Biochemist: The target is a bacterial DUF302 domain-containing protein: MKQTLLQQKYPVFHLEIAKEETSCATVDDIIARLQARIDAEPNVAEIAVFDHYAHTSSFGGDIHPEILAAKNLVFCFGYKLPDPVMLSVRPRSIGVADLGTRFVISFLEAPMEIATTAMEGWCKEIADKVVAA

The starting binder is an antibody Fv, numbered sequentially along each chain: VH: EVQLVESGGGLVQPGGSLRLSCATSGYDINKYFIHWMRQAPGKGLEWVAGIAVKTDITSHNQRFMDRFTISVDKSTSTAYMQMNSLRAEDTAVYYCARQAKAGGGSGGGTIDVWGQGTLVTVSS VL: DIQMTQSPSSLSASVGDRVTITCRASQDIDDALNWYQQKPGKAPKLLIYYADDLQSGVPSRFSGSGSGTDYTLTISSLQPEDFATYYCQQNIIALTTFGQGTKVEIK

This is the structural model for those sequences.
Amino acid sequence: MKQTLLQQKYPVFHLEIAKEETSCATVDDIIARLQARIDAEPNVAEIAVFDHYAHTSSFGGDIHPEILAAKNLVFCFGYKLPDPVMLSVRPRSIGVADLGTRFVISFLEAPMEIATTAMEGWCKEIADKVVAA
Amino acid sequence: EVQLVESGGGLVQPGGSLRLSCATSGYDINKYFIHWMRQAPGKGLEWVAGIAVKTDITSHNQRFMDRFTISVDKSTSTAYMQMNSLRAEDTAVYYCARQAKAGGGSGGGTIDVWGQGTLVTVSS
Amino acid sequence: DIQMTQSPSSLSASVGDRVTITCRASQDIDDALNWYQQKPGKAPKLLIYYADDLQSGVPSRFSGSGSGTDYTLTISSLQPEDFATYYCQQNIIALTTFGQGTKVEIK
């Protein structure tokens, strides 16, 4: 995945997938694939799916014109909460957007390197088709 | 009672194949993960592979990538490990074990029940 | 890959001694660390999970501690039945790894 600094501060991982590079047709297809990966992790728990597009639309908020659908999958690694400041970095979220010709999948770098590596692995698997030359 | 019983071990020549079985009983396998571990003579434990039974999603130790594959037959509650292109260094006792998903119980998210192991010997 | 390094590789102690075994992870595993006991010819047995939680049926002389990358198993008063090999294991994700083991021998 590409690693960049969102607003020159926040390390994010993101991946653009052309629709011909994936067997997934919709944001919901991608969310279901990621949910299955979370279910296959003994110490990772799904919390929610948040429809960010519907949320922003409900207030008449501006949405970037290329974004046709957008959801966040919310989940957490581990089952301990060792101190109150950890709430600033837990739970984790993976964002999935449909831009018509492509999907964009992104997440903020986790403090635990293994959590970042796991999320990156799950996202990369969405590009499951070989594009003919 | 909860039981896992491995079978299918034995003597095989280098380059050969074996299929190990892990017969499970006494619990709902769809609520658990099944792992394969191995232990070479006089050596430590090594994780080989695991499967989330409900979804059939597998995880593999990269050092065994293409040689060992795992599956589950839900109708017989039996896990399998197909081992191909066996080498002398694959000589070990192979264990299957279950793991609960974490979420509030004593021992949650751990490997809590192990089989007795089955010996695989790879020798010319 | 998360490497798990145990120390020492082996030790000898007398009945009644306090025994300490350490385990270091190559990166933060958020207390997703388990301890197992294995006796010769038998499958491993879970002792401690989530770094410091005692498994049901395990004697209270066993305890775990640590956080982040550094974890410890302690046997407060070694008994003859504690002669075994001990393994740590991380399970923060499905790709789990074991330490190389620590053999505890009774003098």

Where do they meet?

Structural biologist: The heavy chain covers the target's Ala36 to Val44, where a helix runs through a loop into a strand. The light chain shares that loop and reaches the target's Lys80, Arg90 and Met112 to Ile114. All structures and outcomes here are computed, with no experimental confirmation.

Biochemist: Light-chain Asp52, in CDR-L2, forms a salt bridge with the target's Lys80. Does Asp52Leu improve predicted affinity?

Structural biologist: No, predicted affinity is about equal. Leucine only grazes Lys80, so that salt bridge seems dispensable. We keep the starting design.

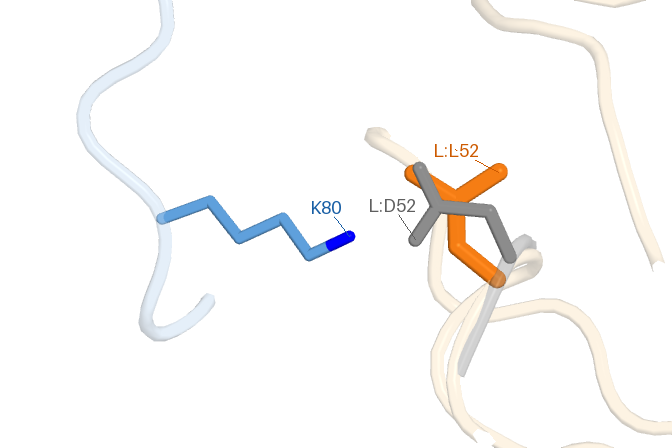
Light-chain Asp52Leu beside the target's Lys80, with the old side chain gray, the new one orange and target residues blue. The close-ups each come from a single predicted structure, whose polar contacts are dashed; the text goes by what most predictions agree on, which may be fewer bonds.

Biochemist: Heavy-chain Ala100, in CDR-H3, just brushes the target's Pro42. Could Ala100Pro weaken the modelled interaction?

Structural biologist: Unlikely; it should stay similar in this design. Proline makes the same marginal contact, and the swap is set aside.

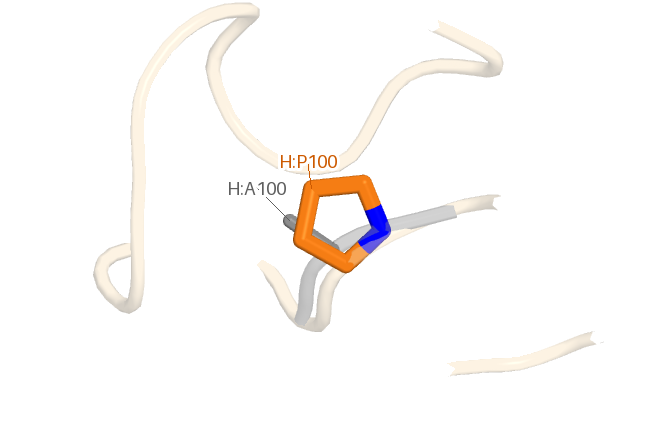
Heavy-chain Ala100Pro, with no target residue close enough to draw.

Biochemist: Heavy-chain Thr55 in CDR-H2 and Gly108 in CDR-H3 have no lasting target contact. Does Thr55Val with Gly108Pro push predicted affinity up or down?

Structural biologist: Up, making this variant the current lead. Val55 packs against the target's Ala36, Asp39 and Ala40, while Pro108 makes no stable contact. Replacing a hydroxyl with a methyl may suit that alanine-rich helix face, and proline may stiffen the loop, but their contributions can't be separated.

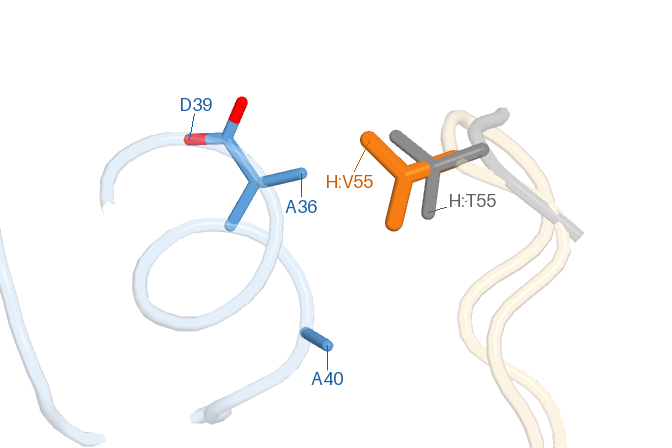
Heavy-chain Thr55Val with the target's Ala36, Asp39 and Ala40.

Biochemist: Heavy-chain Phe33, in CDR-H1, lies against the target's Ala40, Glu41 and Pro42. Light-chain Tyr50 hydrogen-bonds to the target's Asn43 and Lys80 and packs on Asn43 and Tyr79. What do Phe33Arg and Tyr50Ile together do?

Structural biologist: They weaken predicted binding. Arg33 trades the ring's packing for a hydrogen bond to the Ala40 backbone. Ile50 holds Tyr79 and Lys80 but loses Asn43. Either missing ring could be responsible.

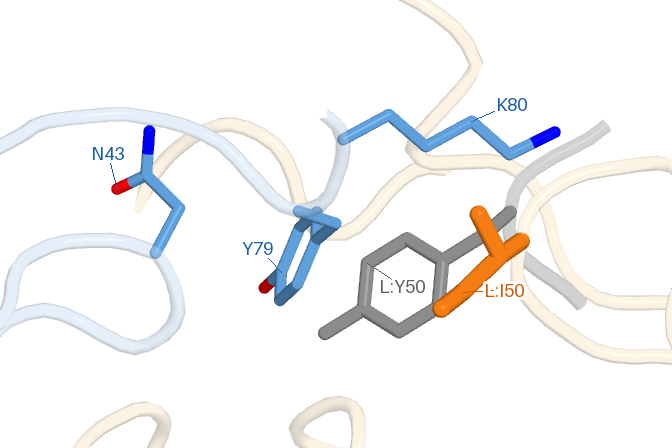
Light-chain Tyr50Ile with the target's Asn43, Tyr79 and Lys80.

Biochemist: Light-chain Ile92, in CDR-L3, touches the target's Met112 and Ile114. With Tyr50 back in place, does binding get worse or better for light-chain Tyr50Arg plus Ile92Pro?

Structural biologist: Most likely neither, by the prediction, so the current lead stands. Pro92 keeps both hydrophobic partners. Arg50 retains Tyr79 and its backbone bond to Lys80 but loses Asn43, suggesting that neither this contact nor the ring is indispensable.

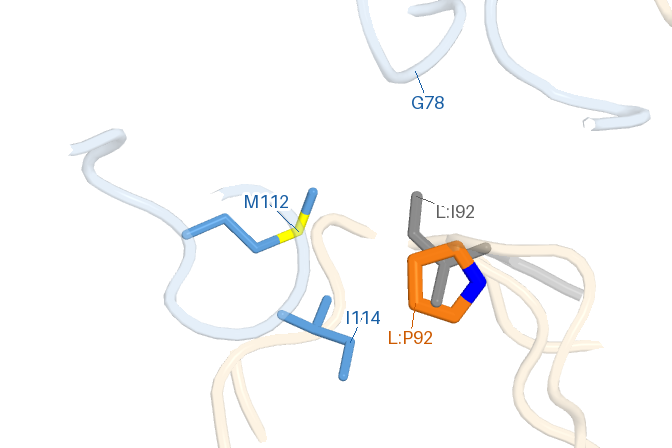
Light-chain Ile92Pro with the target's Gly78, Met112 and Ile114.

Biochemist: Heavy-chain Ala102, in CDR-H3, makes a backbone-to-backbone hydrogen bond with the target's Pro42 and touches Asn43. Say we engineer in Ala102Ile. Gain, loss or no real change?

Structural biologist: A predicted gain, and this becomes the current lead. Isoleucine preserves the bond and packs against the target's Pro42, Asn43, Val44 and Tyr79. The larger hydrophobic side chain probably fills space that alanine leaves open. Light-chain Tyr50 also picks up the target's Gly78 and the Tyr79 backbone.

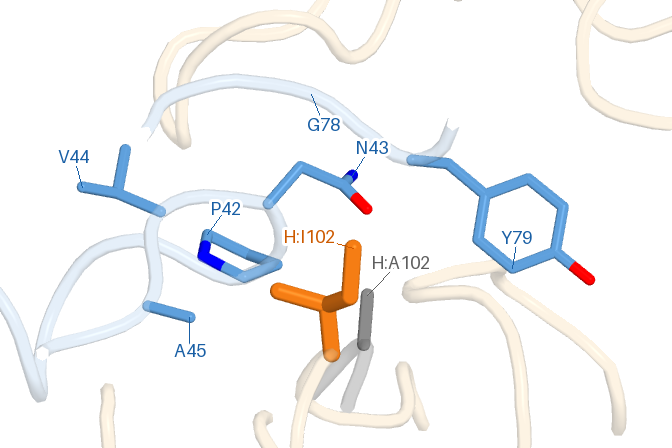
Heavy-chain Ala102Ile with the target's Pro42 to Ala45, Gly78 and Tyr79.

Biochemist: Heavy-chain Ile57, in CDR-H2, rests on the target's Ala36, Arg37 and Ala40, and Phe33 covers Ala40 to Pro42. Does Phe33Trp with Ile57Trp give better affinity than the current lead has?

Structural biologist: No, predicted affinity is far poorer. Trp33 hydrogen-bonds to the Ala40 backbone but loses Glu41, Trp57 loses Ala36, and heavy-chain Val55 comes off the target's Asp39. Two bulky rings may crowd the helix.

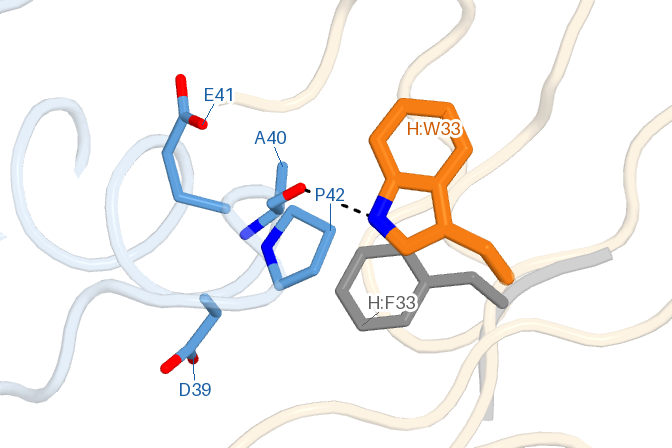
Heavy-chain Phe33Trp with the target's Asp39 to Pro42.

Biochemist: Heavy-chain Ala52, also in CDR-H2, touches the target's Ala40. Could Ala52Ser weaken the interaction?

Structural biologist: Unlikely; the modelled strength stays similar. Serine keeps that contact, apparently small enough to fit, but its hydroxyl gains no target partner. Alanine stays.

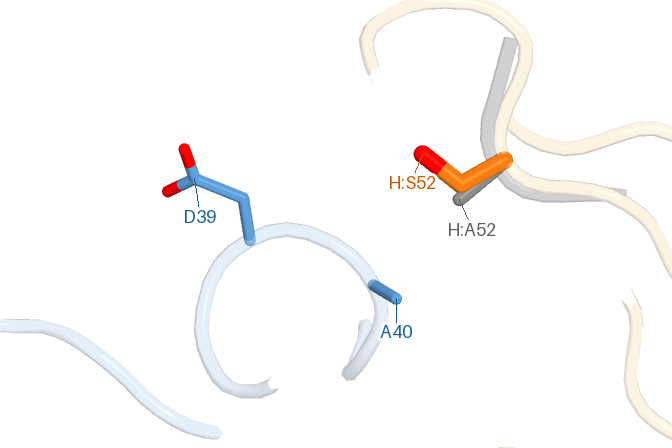
Heavy-chain Ala52Ser with the target's Asp39 and Ala40.

Biochemist: Light-chain Asp30, in CDR-L1, forms a salt bridge with the target's Arg90 and touches Met112. Tyr50 now spans the target's Gly78 to Lys80. Which way does light-chain Asp30Asn with Tyr50Val push affinity?

Structural biologist: Down, in the prediction. Asn30 reduces the salt bridge to a hydrogen bond, and Val50 gives up Gly78 and the bond to the Tyr79 backbone. The lost charge, the shorter reach at position 50, or both could explain it.

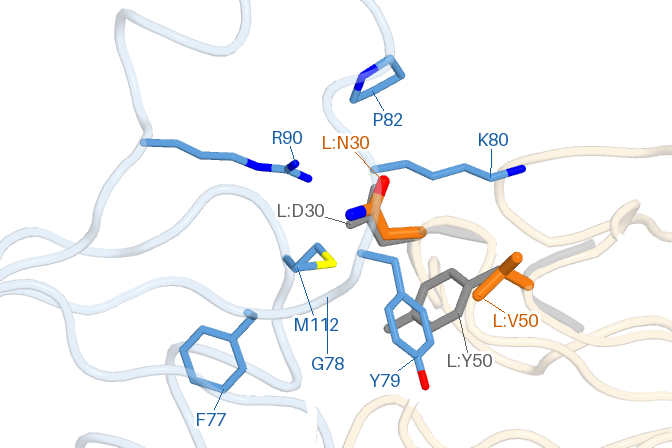
Light-chain Asp30Asn and Tyr50Val with the target's Phe77 to Lys80, Pro82, Arg90 and Met112.

Biochemist: Light-chain Asp28, in CDR-L1, only skims the target's Met112 and Ile114. What does Asp28Pro do alongside heavy-chain Phe33Trp, at the ring covering Ala40 to Pro42?

Structural biologist: The pair greatly weakens predicted binding. Pro28 hardly reaches Met112, and Trp33 again gains the Ala40 hydrogen bond and loses Glu41. Both Trp33 variants fare very poorly, which points to an oversized ring, although that swap never appears alone.

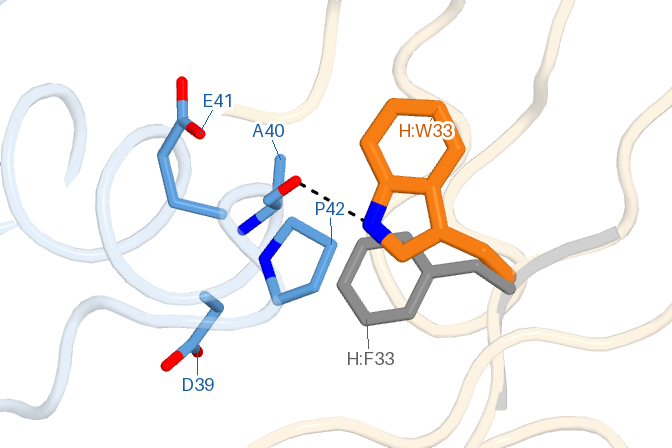
Heavy-chain Phe33Trp beside the target's Asp39 to Pro42.

Biochemist: Light-chain Ile93, in CDR-L3, leans on the target's Ile114. Is binding worse or better with Ile93Val?

Structural biologist: Most likely neither, as modelled. Valine still reaches Ile114, so isoleucine's extra carbon seems to add little. The current lead is unchanged.

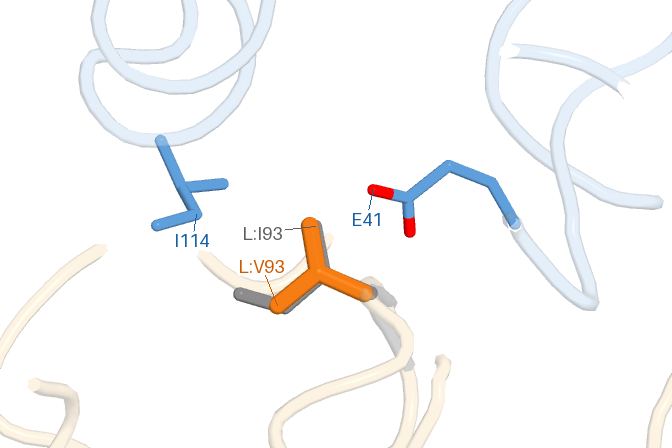
Light-chain Ile93Val with the target's Glu41 and Ile114.

Biochemist: Heavy-chain Ile29, in CDR-H1, makes no regular target contact, and Gln99, in CDR-H3, packs on the target's Pro42. Say we combine Ile29Phe and Gln99Glu. Gain, loss or no real change?

Structural biologist: A computed gain, so both enter the current lead. Phe29 stays off the target and Glu99 still touches Pro42, so their own contacts don't explain it. The effect may be indirect: light-chain Asn91 gains a hydrogen bond to the target's Asn43, and light-chain Asp28 settles against its Met112.

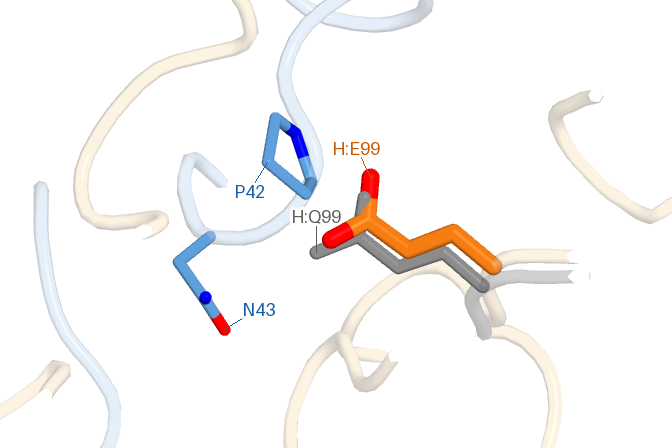
Heavy-chain Gln99Glu with the target's Pro42 and Asn43.

Biochemist: Heavy-chain Ala100 still just brushes the target's Pro42, and light-chain Leu95, in CDR-L3, has no steady contact. Does Ala100Pro with Leu95Ile improve affinity?

Structural biologist: No, predicted affinity is poorer. Neither position gains a contact, but CDR-H3 seems to shift. Heavy-chain Lys101, Pro108 and Gly109 lose their contacts in the current lead with the target's Asp39, Tyr79 and Asn43, respectively.

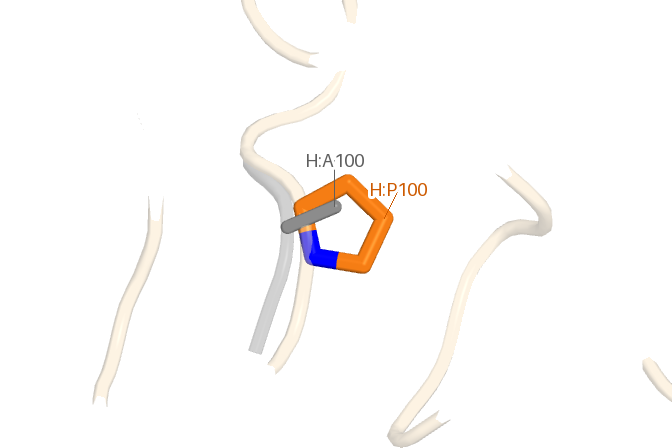
Heavy-chain Ala100Pro, with no target residue within drawing distance.

Biochemist: Heavy-chain Lys101, in CDR-H3, hydrogen-bonds to the backbone of the target's Ile38, Glu41 and Val44. The backbone of light-chain Ala94, in CDR-L3, bonds to Glu41. Could Lys101Asp with Ala94Glu weaken the interaction?

Structural biologist: Yes, it is predicted to be far weaker, and the complex can't be placed reliably, so any explanation is tentative. Aspartate cannot donate hydrogen bonds to backbone carbonyls as lysine does, and both new acids could repel the target's Asp39 or Glu41.

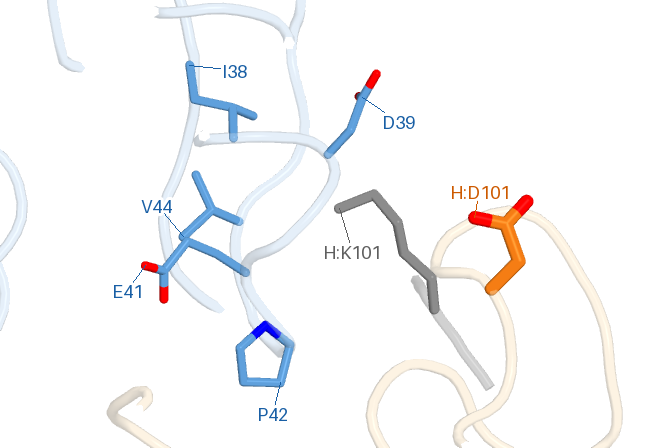
Heavy-chain Lys101Asp with the target's Ile38, Asp39, Glu41, Pro42 and Val44.

Biochemist: Heavy-chain Ala52 still touches the target's Ala40. In the current lead, does Ala52Ser move predicted affinity up or down?

Structural biologist: Neither direction, it seems. Serine again keeps the contact, suggesting that either small residue fits. We retain alanine.

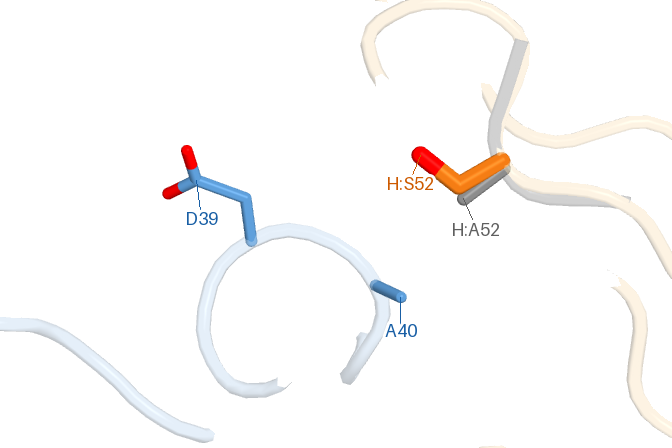
Heavy-chain Ala52Ser beside the target's Asp39 and Ala40.

Biochemist: What does heavy-chain Ala100Pro alone do now, at that glancing contact with the target's Pro42?

Structural biologist: It weakens predicted binding. Proline still only grazes Pro42, while heavy-chain Ile57, Lys101 and Pro108 lose the target's Arg37, Asp39 and Tyr79, respectively. The swap is neutral in the starting design, so its rigidity may conflict with the CDR-H3 changes adopted since.

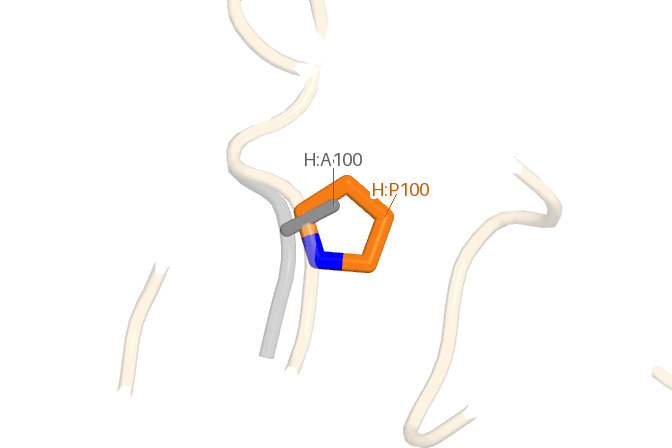
Heavy-chain Ala100Pro, with no target residue near enough to show.

Biochemist: Which design is best overall?

Structural biologist: The one carrying heavy-chain Ile29Phe, Thr55Val, Gln99Glu, Ala102Ile and Gly108Pro, with the light chain unchanged. It is predicted to bind far better than the start, with a confidently modelled interface: VH: EVQLVESGGGLVQPGGSLRLSCATSGYDFNKYFIHWMRQAPGKGLEWVAGIAVKVDITSHNQRFMDRFTISVDKSTSTAYMQMNSLRAEDTAVYYCAREAKIGGGSGPGTIDVWGQGTLVTVSS VL: DIQMTQSPSSLSASVGDRVTITCRASQDIDDALNWYQQKPGKAPKLLIYYADDLQSGVPSRFSGSGSGTDYTLTISSLQPEDFATYYCQQNIIALTTFGQGTKVEIK

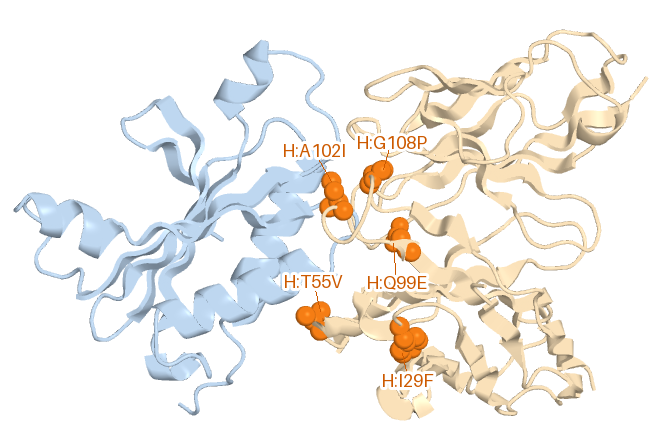
The final complex, with the target pale blue, the binder pale orange and side chains that differ from the start as orange spheres.

Biochemist: So what does this target want from a binder?

Structural biologist: The predictions favor moderately sized hydrophobic side chains along its helix and adjoining loop: heavy-chain Phe33, Val55 and Ile57 around the target's Ala40, with a small residue at heavy-chain 52. The clearest single gain is heavy-chain Ile102, packed against the target's Pro42 to Val44 and Tyr79. Heavy-chain Lys101 appears to anchor the interface through the target's backbone carbonyls.

On the light chain, they favor Asp30 opposite the target's Arg90, tyrosine or perhaps arginine at 50 along its Tyr79 and Lys80, and nonpolar residues at 92 and 93 against its Met112 and Ile114.

They argue against proline at heavy-chain 100 in the final loop. On evidence from paired swaps only, also avoid tryptophan or arginine at heavy-chain 33, tryptophan at heavy-chain 57, short branched residues at light-chain 50, and acids at heavy-chain 101 and light-chain 94.